# Editing a nanobody against a Leptospira UTRA domain-containing protein

The target, a UTRA domain-containing protein from Leptospira, or possibly one domain of it: MGHLVEGSTFSIHDSHSEYESLVNPGEEFEFHPWLASRIRDRIGMPDSILRLQEISCDEASCPVTETRVEVLRGQTLEPLYLFRFGRRKEQISKLDFQLSFERQKKLS

The starting binder, a 122-residue nanobody: QWQLVESGGGLVQAGGSLRLSCTASGFSIRSFYLGWYRQTAGNEREWVAFIDNLGDTLYADSVKGRFTISRDNAKNTVYLQMNSLKPEDTAVYYCAALDLRTPPDDDEFRYWGQGTPVTVSS

In silico complex, binder last:
């Protein structure tokens, strides 16, 4: 079991982890140099709060990595957009972002 | 040793359908982006479709609504269902895989099949 929101810890069997982080407007995720700012720029919501969740597992029975970023309305925390990535939060590439963003354009 | 093997290509009349398959051996596709590219004589390879490890898809504008990429991780296979085929879809179709565990600044498809030819006659 991985970590959630700063200050939280889950126990995990050997290979499964969970993580959660939330950043206020103007803040960047500490583990990624451009992800928060790029999301806010491309959807046109500089005042958004972003909530990131990551599940990673390297056991043969659950070899999965998924990072989700929800874009939240600041006052209500209403989720407005969801970006999904098949990579660990630190490793999200420009290609990953482009694929997830193009999917968002289709939905809006 | 790893391998990607395409199958399902052939000759089809315009308006028809084909289903391409690509089976991997030597690695599990679970941790990979999978894609289809195509190439006509005298031209560079053209991207057609991607599917990520979560099952989410993206298509080139020229094939949207006609082609569907899918994956079956248990069979280690990715598919391209091609409907409403046009003569301009004539090409050699290549399966490609990108290892998501590599560093993000190395977003290069490094695993390629040998291709399966598709001919769409009018």

The site spans a target helix running through Leu95, Asp96, Leu99 and Arg103, strands bearing Glu66, Arg84 and Phe85, and loops bearing Pro63, Gly86, Arg87 and Gln91. Numbering runs sequentially along each chain, with no antibody scheme, and residues below are the binder's unless marked as the target's.

None of these binders has been made or tested, so every structure and outcome is a prediction. Each candidate is one edit to the best design so far, called the template.

## Leucine 54 to glutamate

Which is predicted to bind more tightly, the template or a candidate changing leucine 54 to glutamate?

The template. Leu54, in CDR2, rests against target Glu66, Arg84, Phe85 and Gly86. With glutamate, the binder cannot be placed reliably. A negative charge may be costly in this close-packed spot beside the target's own glutamate.

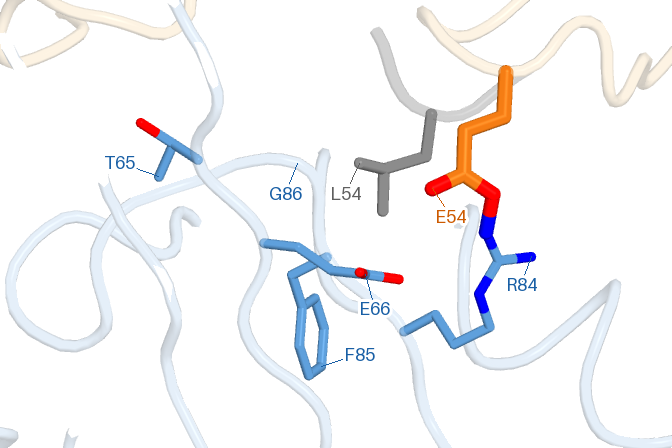
Leucine 54 (gray) to glutamate (orange), with target Glu66, Arg84, Phe85 and Gly86 in blue. Only one of the repeated predictions is pictured each time, with dashes for its possible hydrogen bonds; only those that persist from model to model count as bonds in the text.

## Tyrosine 33 to serine

Is predicted binding preserved, improved or reduced on changing tyrosine 33 to serine?

Reduced. Tyr33, in CDR1, lies against target Leu95 and Asp96 and hydrogen-bonds to the aspartate. The candidate yields no trustworthy bound structure, but serine is probably too short to put its hydroxyl in the same place.

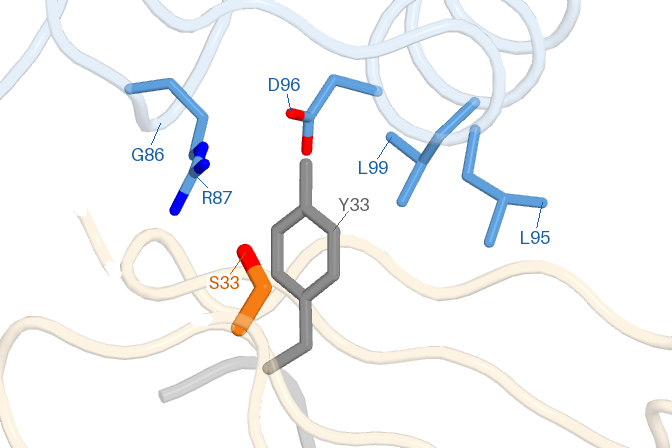
Tyrosine 33 to serine, with target Gly86, Leu95 and Asp96.

## Aspartate 52 to tyrosine

Should I prioritize aspartate 52 to tyrosine when choosing binders to make?

No, predicted binding falls. Asp52, in CDR2, has no consistent target contact, and the candidate's placement is uncertain. A large ring may crowd this part of the interface.

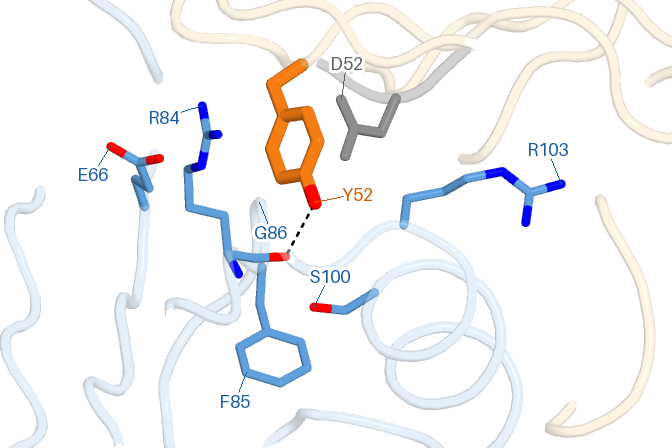
Aspartate 52 to tyrosine, with target Arg84, Phe85, Gly86 and Arg103.

## Leucine 100 to proline

How does changing leucine 100 to proline alter the modelled interaction?

It enhances it, and this candidate becomes the template. Leu100, in CDR3, leans on target Arg87, and proline keeps that contact while adding a backbone hydrogen bond to it. Tyr33 also gains contact with target Gly86, and the Leu54 backbone bonds to target Arg84. Proline restricts the backbone, so it may hold the loop in a suitable shape.

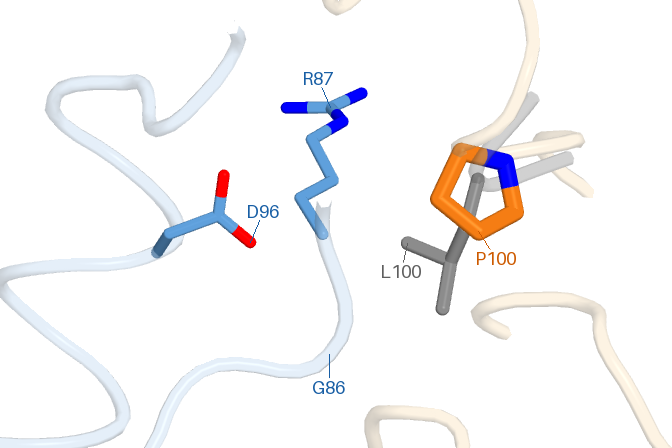
Leucine 100 to proline, with target Gly86, Arg87 and Asp96.

## Aspartate 52 to asparagine

Between the template and a candidate changing aspartate 52 to asparagine, which is expected to bind more tightly?

The candidate, by a wide margin, so the edit is carried forward. Asp52 now sits against target Leu99, whereas asparagine only grazes target Gly86 and Leu99. These contacts do not explain the gain. Possibly it helps to shed a partly buried charge while keeping the same size.

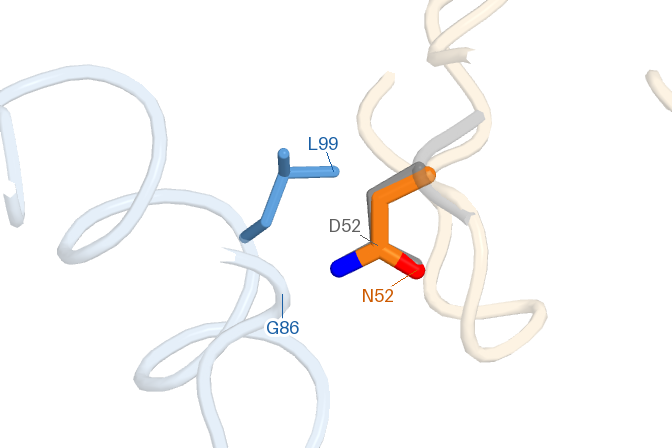
Aspartate 52 to asparagine, with target Gly86 and Leu99.

## Arginine 101 to tyrosine

Does changing arginine 101 to tyrosine preserve, improve or reduce computed binding?

It reduces it. At this CDR3 position, a faint contact with target Gln91 becomes a backbone hydrogen bond, and Pro104 meets target Ser93. However, Asp107 loses its salt bridge to target Arg87, its hydrogen bond to target Ser93 and its contact with target Leu95. Those losses may outweigh the gains.

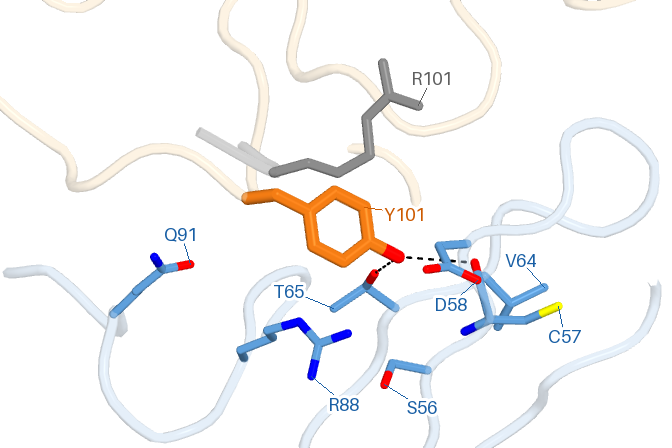
Arginine 101 to tyrosine, with target Val64, Arg88 and Gln91.

## Leucine 54 to methionine

Does leucine 54 to methionine deserve priority?

No, predicted binding falls sharply. Methionine touches the same target residues, but the backbone bond to target Arg84 disappears. Asn53 loses its packing against target Gly86, and Asp107 its bonds to target Arg87 and Ser93, which Glu108 and Pro104 respectively now contact. A flexible, unbranched chain may seat CDR2 less well than leucine does.

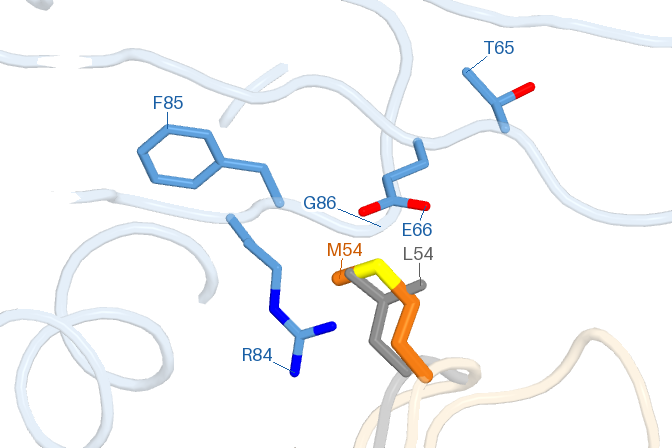
Leucine 54 to methionine, with target Glu66, Arg84, Phe85 and Gly86.

## Proline 103 to tyrosine

What does changing proline 103 to tyrosine do to the predicted interaction?

It leaves it about the same, and the template stays. Either residue at this CDR3 position merely brushes target Gln91. Phe50 and Asn52 pick up contact with target Leu99, to no evident benefit.

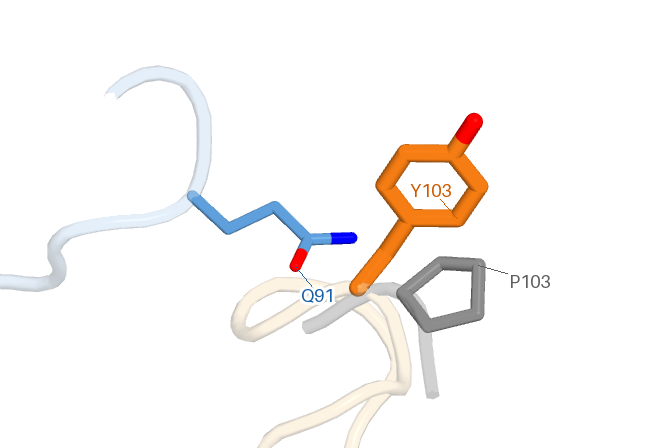
Proline 103 to tyrosine, with target Gln91.

## Tyrosine 33 to histidine

Which has the tighter modelled binding, the template or a candidate changing tyrosine 33 to histidine?

The template, by far. Histidine keeps the hydrogen bond to target Asp96 and makes one to the backbone of target Gly86, but it loses tyrosine's packing against both. Together with the serine result, this suggests that the position needs the larger ring's surface as well as a polar group.

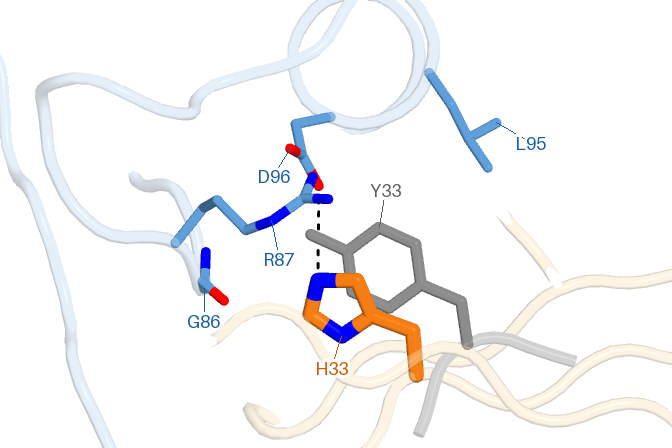
Tyrosine 33 to histidine, with target Gly86 and Asp96.

## Asparagine 52 to glycine

Is expected binding preserved, improved or reduced after changing asparagine 52 to glycine?

Greatly reduced. Glycine still skims target Leu99 but no longer reaches target Gly86. Target Arg84 loses both its bond to the Leu54 backbone and its salt bridge to Asp56, which gains contact with target Leu99. Asparagine may therefore support the shape of CDR2 despite touching little itself.

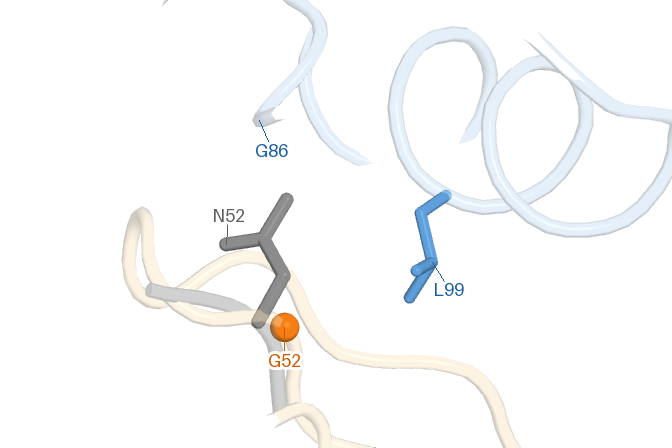
Asparagine 52 to glycine, with target Gly86 and Leu99.

## Serine 31 to phenylalanine

Should I favor serine 31 to phenylalanine when picking candidates?

Yes, predicted binding rises, and the edit joins the template. Ser31, in CDR1, has no lasting target contact, while phenylalanine settles against target Pro63. Aromatic rings pair well with proline's ring, which plausibly outweighs the lost contact between Asp107 and target Leu95.

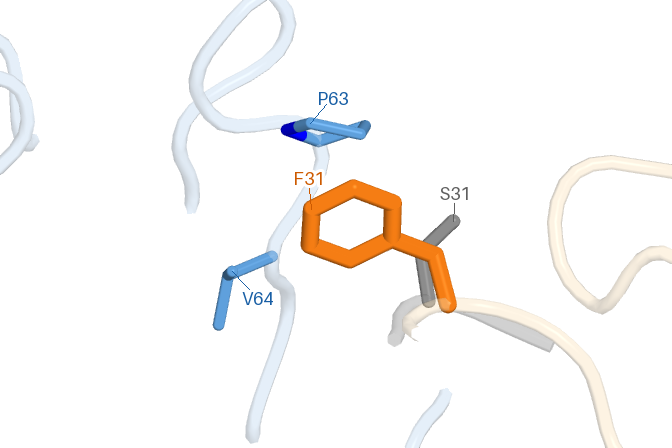
Serine 31 to phenylalanine, with target Pro63 and Val64.

## Proline 103 to asparagine

How does changing proline 103 to asparagine affect the computed interaction?

It is essentially unaltered, so proline stays. A glancing contact with target Gln91 gives way to one with target Arg87, while Asn52 meets target Leu99 and Asp107 meets target Leu95. The position seems peripheral.

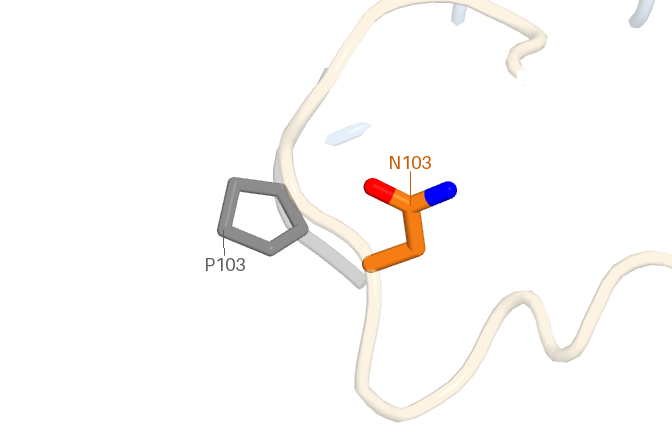
Proline 103 to asparagine, with the old binder laid onto the new pose and no target residue near enough to draw.

## Arginine 101 to histidine

Which is predicted to hold the target more tightly, the template or a candidate changing arginine 101 to histidine?

Neither; they look equivalent, and the template is kept. Arg101 now lies against target Pro63, and histidine does likewise, while Asp107 regains target Leu95. Arginine's full positive charge appears dispensable.

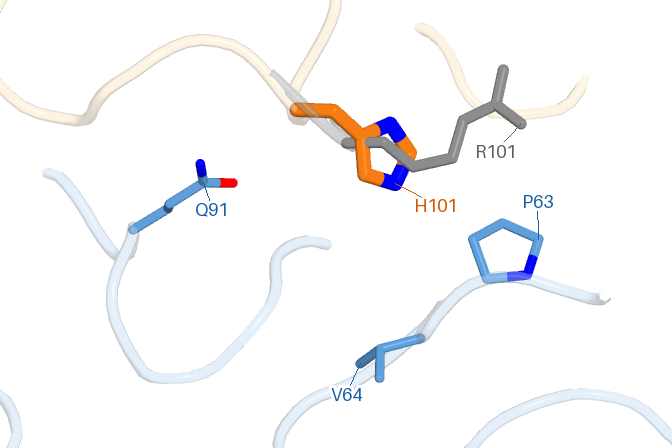
Arginine 101 to histidine, with target Pro63, Val64 and Gln91.

## Proline 103 to tyrosine, alongside Phe31

With Phe31 in the template, does changing proline 103 to tyrosine preserve, improve or reduce predicted binding?

It preserves it, and the edit is not adopted. Like proline, tyrosine hardly reaches target Gln91. Pro104 loses its contact with that residue, while Asn52 gains target Leu99 and Asp107 gains target Leu95. The added ring apparently finds little to rest on.

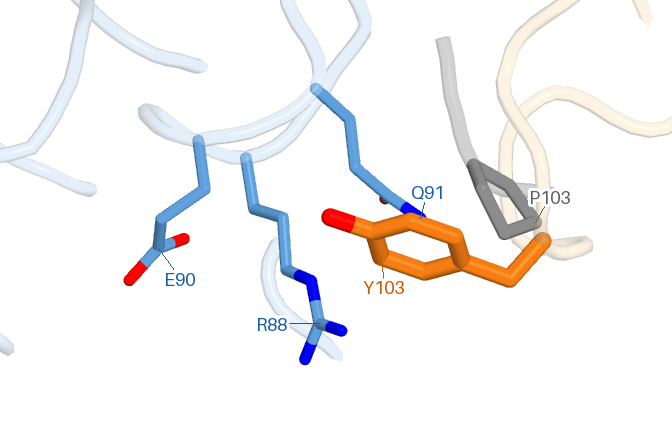
Proline 103 to tyrosine, with target Arg88, Glu90 and Gln91.

## Phenylalanine 31 to isoleucine

Is there reason to prioritize phenylalanine 31 to isoleucine?

No particular reason; expected binding is about the same, and Phe31 stays. Isoleucine also covers target Pro63, though Arg101 loses its contact there. This suggests that nonpolar bulk is what improves on serine, and that it need not be aromatic.

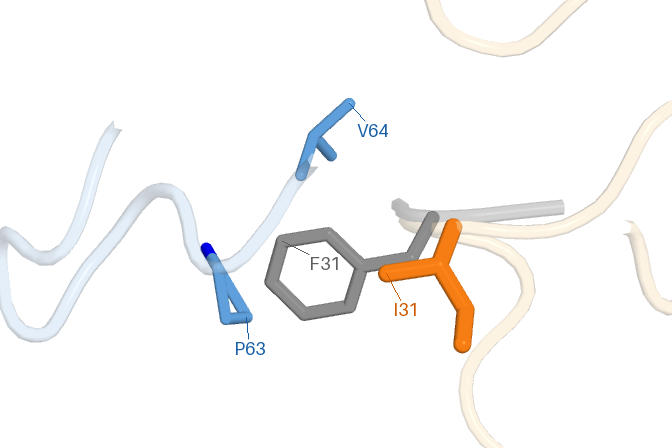
Phenylalanine 31 to isoleucine, with target Pro63 and Val64.

## Proline 100 to glutamate

What happens to the modelled interaction on changing proline 100 to glutamate?

It is greatly diminished. Glutamate keeps the backbone bond to target Arg87 and adds a hydrogen bond to target Thr65, but gives up the packing against the arginine. Tyr33 now touches and bonds to target Arg87, and Arg101 trades target Pro63 for a backbone bond to target Gln91. Extra hydrogen bonds seemingly cannot replace proline's fit and rigidity.

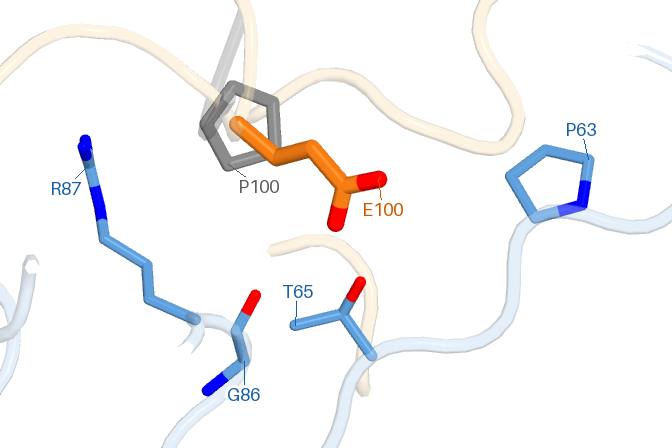
Proline 100 to glutamate, with target Pro63, Thr65 and Arg87.

## Leucine 54 to phenylalanine

Which is computed to bind more tightly, the template or a candidate changing leucine 54 to phenylalanine?

The template, by a large margin. The ring meets the same target residues as leucine, yet the backbone bond to target Arg84 goes, as does the packing of Asn53 against target Gly86. The extra bulk may push CDR2 out of position.

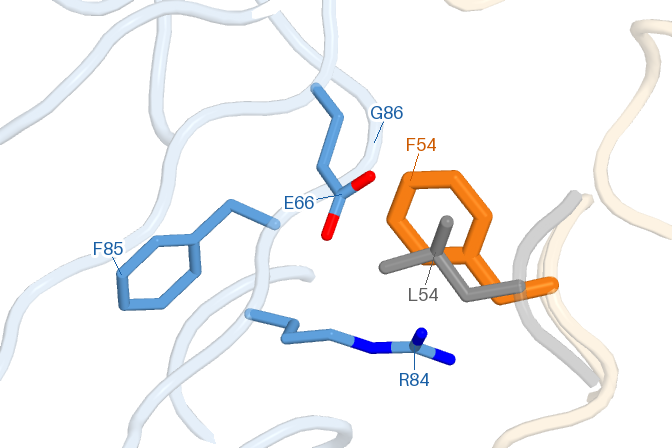
Leucine 54 to phenylalanine, with target Glu66, Arg84, Phe85 and Gly86.

## Leucine 54 to valine

Is modelled binding preserved, improved or reduced by changing leucine 54 to valine?

Sharply reduced. Valine keeps the backbone bond and the contacts with target Glu66 and Arg84, but falls short of target Phe85 and Gly86. Among the residues tried, only leucine both covers the whole patch and allows that bond, which may explain its advantage.

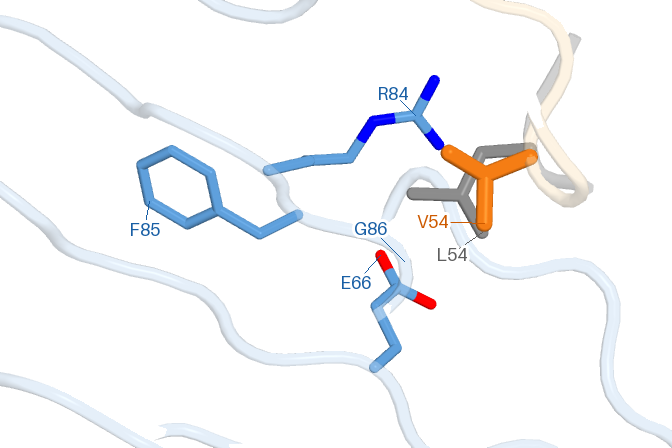
Leucine 54 to valine, with target Glu66, Arg84, Phe85 and Gly86.

## Proline 100 to aspartate

Should proline 100 to aspartate be high among the candidates to make?

No, predicted binding drops steeply. Like glutamate, aspartate retains the backbone bond to target Arg87 but not the packing, and it forms no salt bridge there. Tyr33 gains contact with that arginine, while Arg101 leaves target Pro63 and Pro104 leaves target Gln91. This again suggests that proline organizes CDR3.

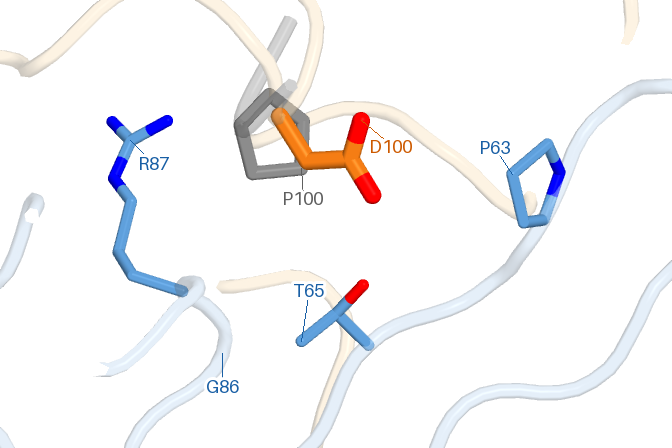
Proline 100 to aspartate, with target Pro63, Thr65 and Arg87.

## The final design

The best design combines leucine 100 to proline, aspartate 52 to asparagine and serine 31 to phenylalanine. It is predicted to bind far better than the start, and its interface is modelled with confidence.

Its sequence: QWQLVESGGGLVQAGGSLRLSCTASGFSIRFFYLGWYRQTAGNEREWVAFINNLGDTLYADSVKGRFTISRDNAKNTVYLQMNSLKPEDTAVYYCAALDPRTPPDDDEFRYWGQGTPVTVSS

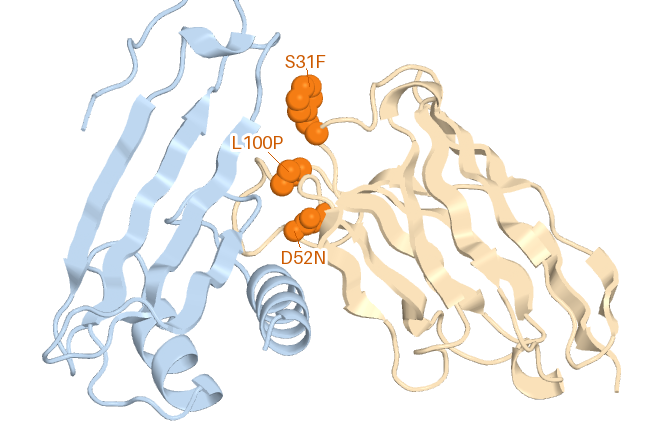
The final complex, with the target pale blue, the binder pale orange and the side chains changed from the start as orange spheres.

## What does this target want from a binder?

The predictions favor a close fit around the target stretch from Arg84 to Gly86 and Arg87. That fit rests on leucine's particular size and branching at 54, tyrosine's ring and hydroxyl at 33, which also engage target Asp96, and a rigid proline at 100. Neutral asparagine is preferred at 52, probably as loop support, and a sizeable nonpolar residue at 31 covers target Pro63.

Around these, Asn53 bonds to target Gly86, Asp56 forms salt bridges with target Arg84 and Arg103, and Phe50 and Leu58 lie along the target helix. No candidate edits these positions, so their preferences are unknown. Position 103 tolerates tyrosine or asparagine, and 101 tolerates histidine.

The predictions disfavor smaller polar residues at 33, acidic residues at 100, tyrosine at 101, and aspartate, glycine or tyrosine at 52. They also disfavor every replacement tried for Leu54, even the other nonpolar side chains.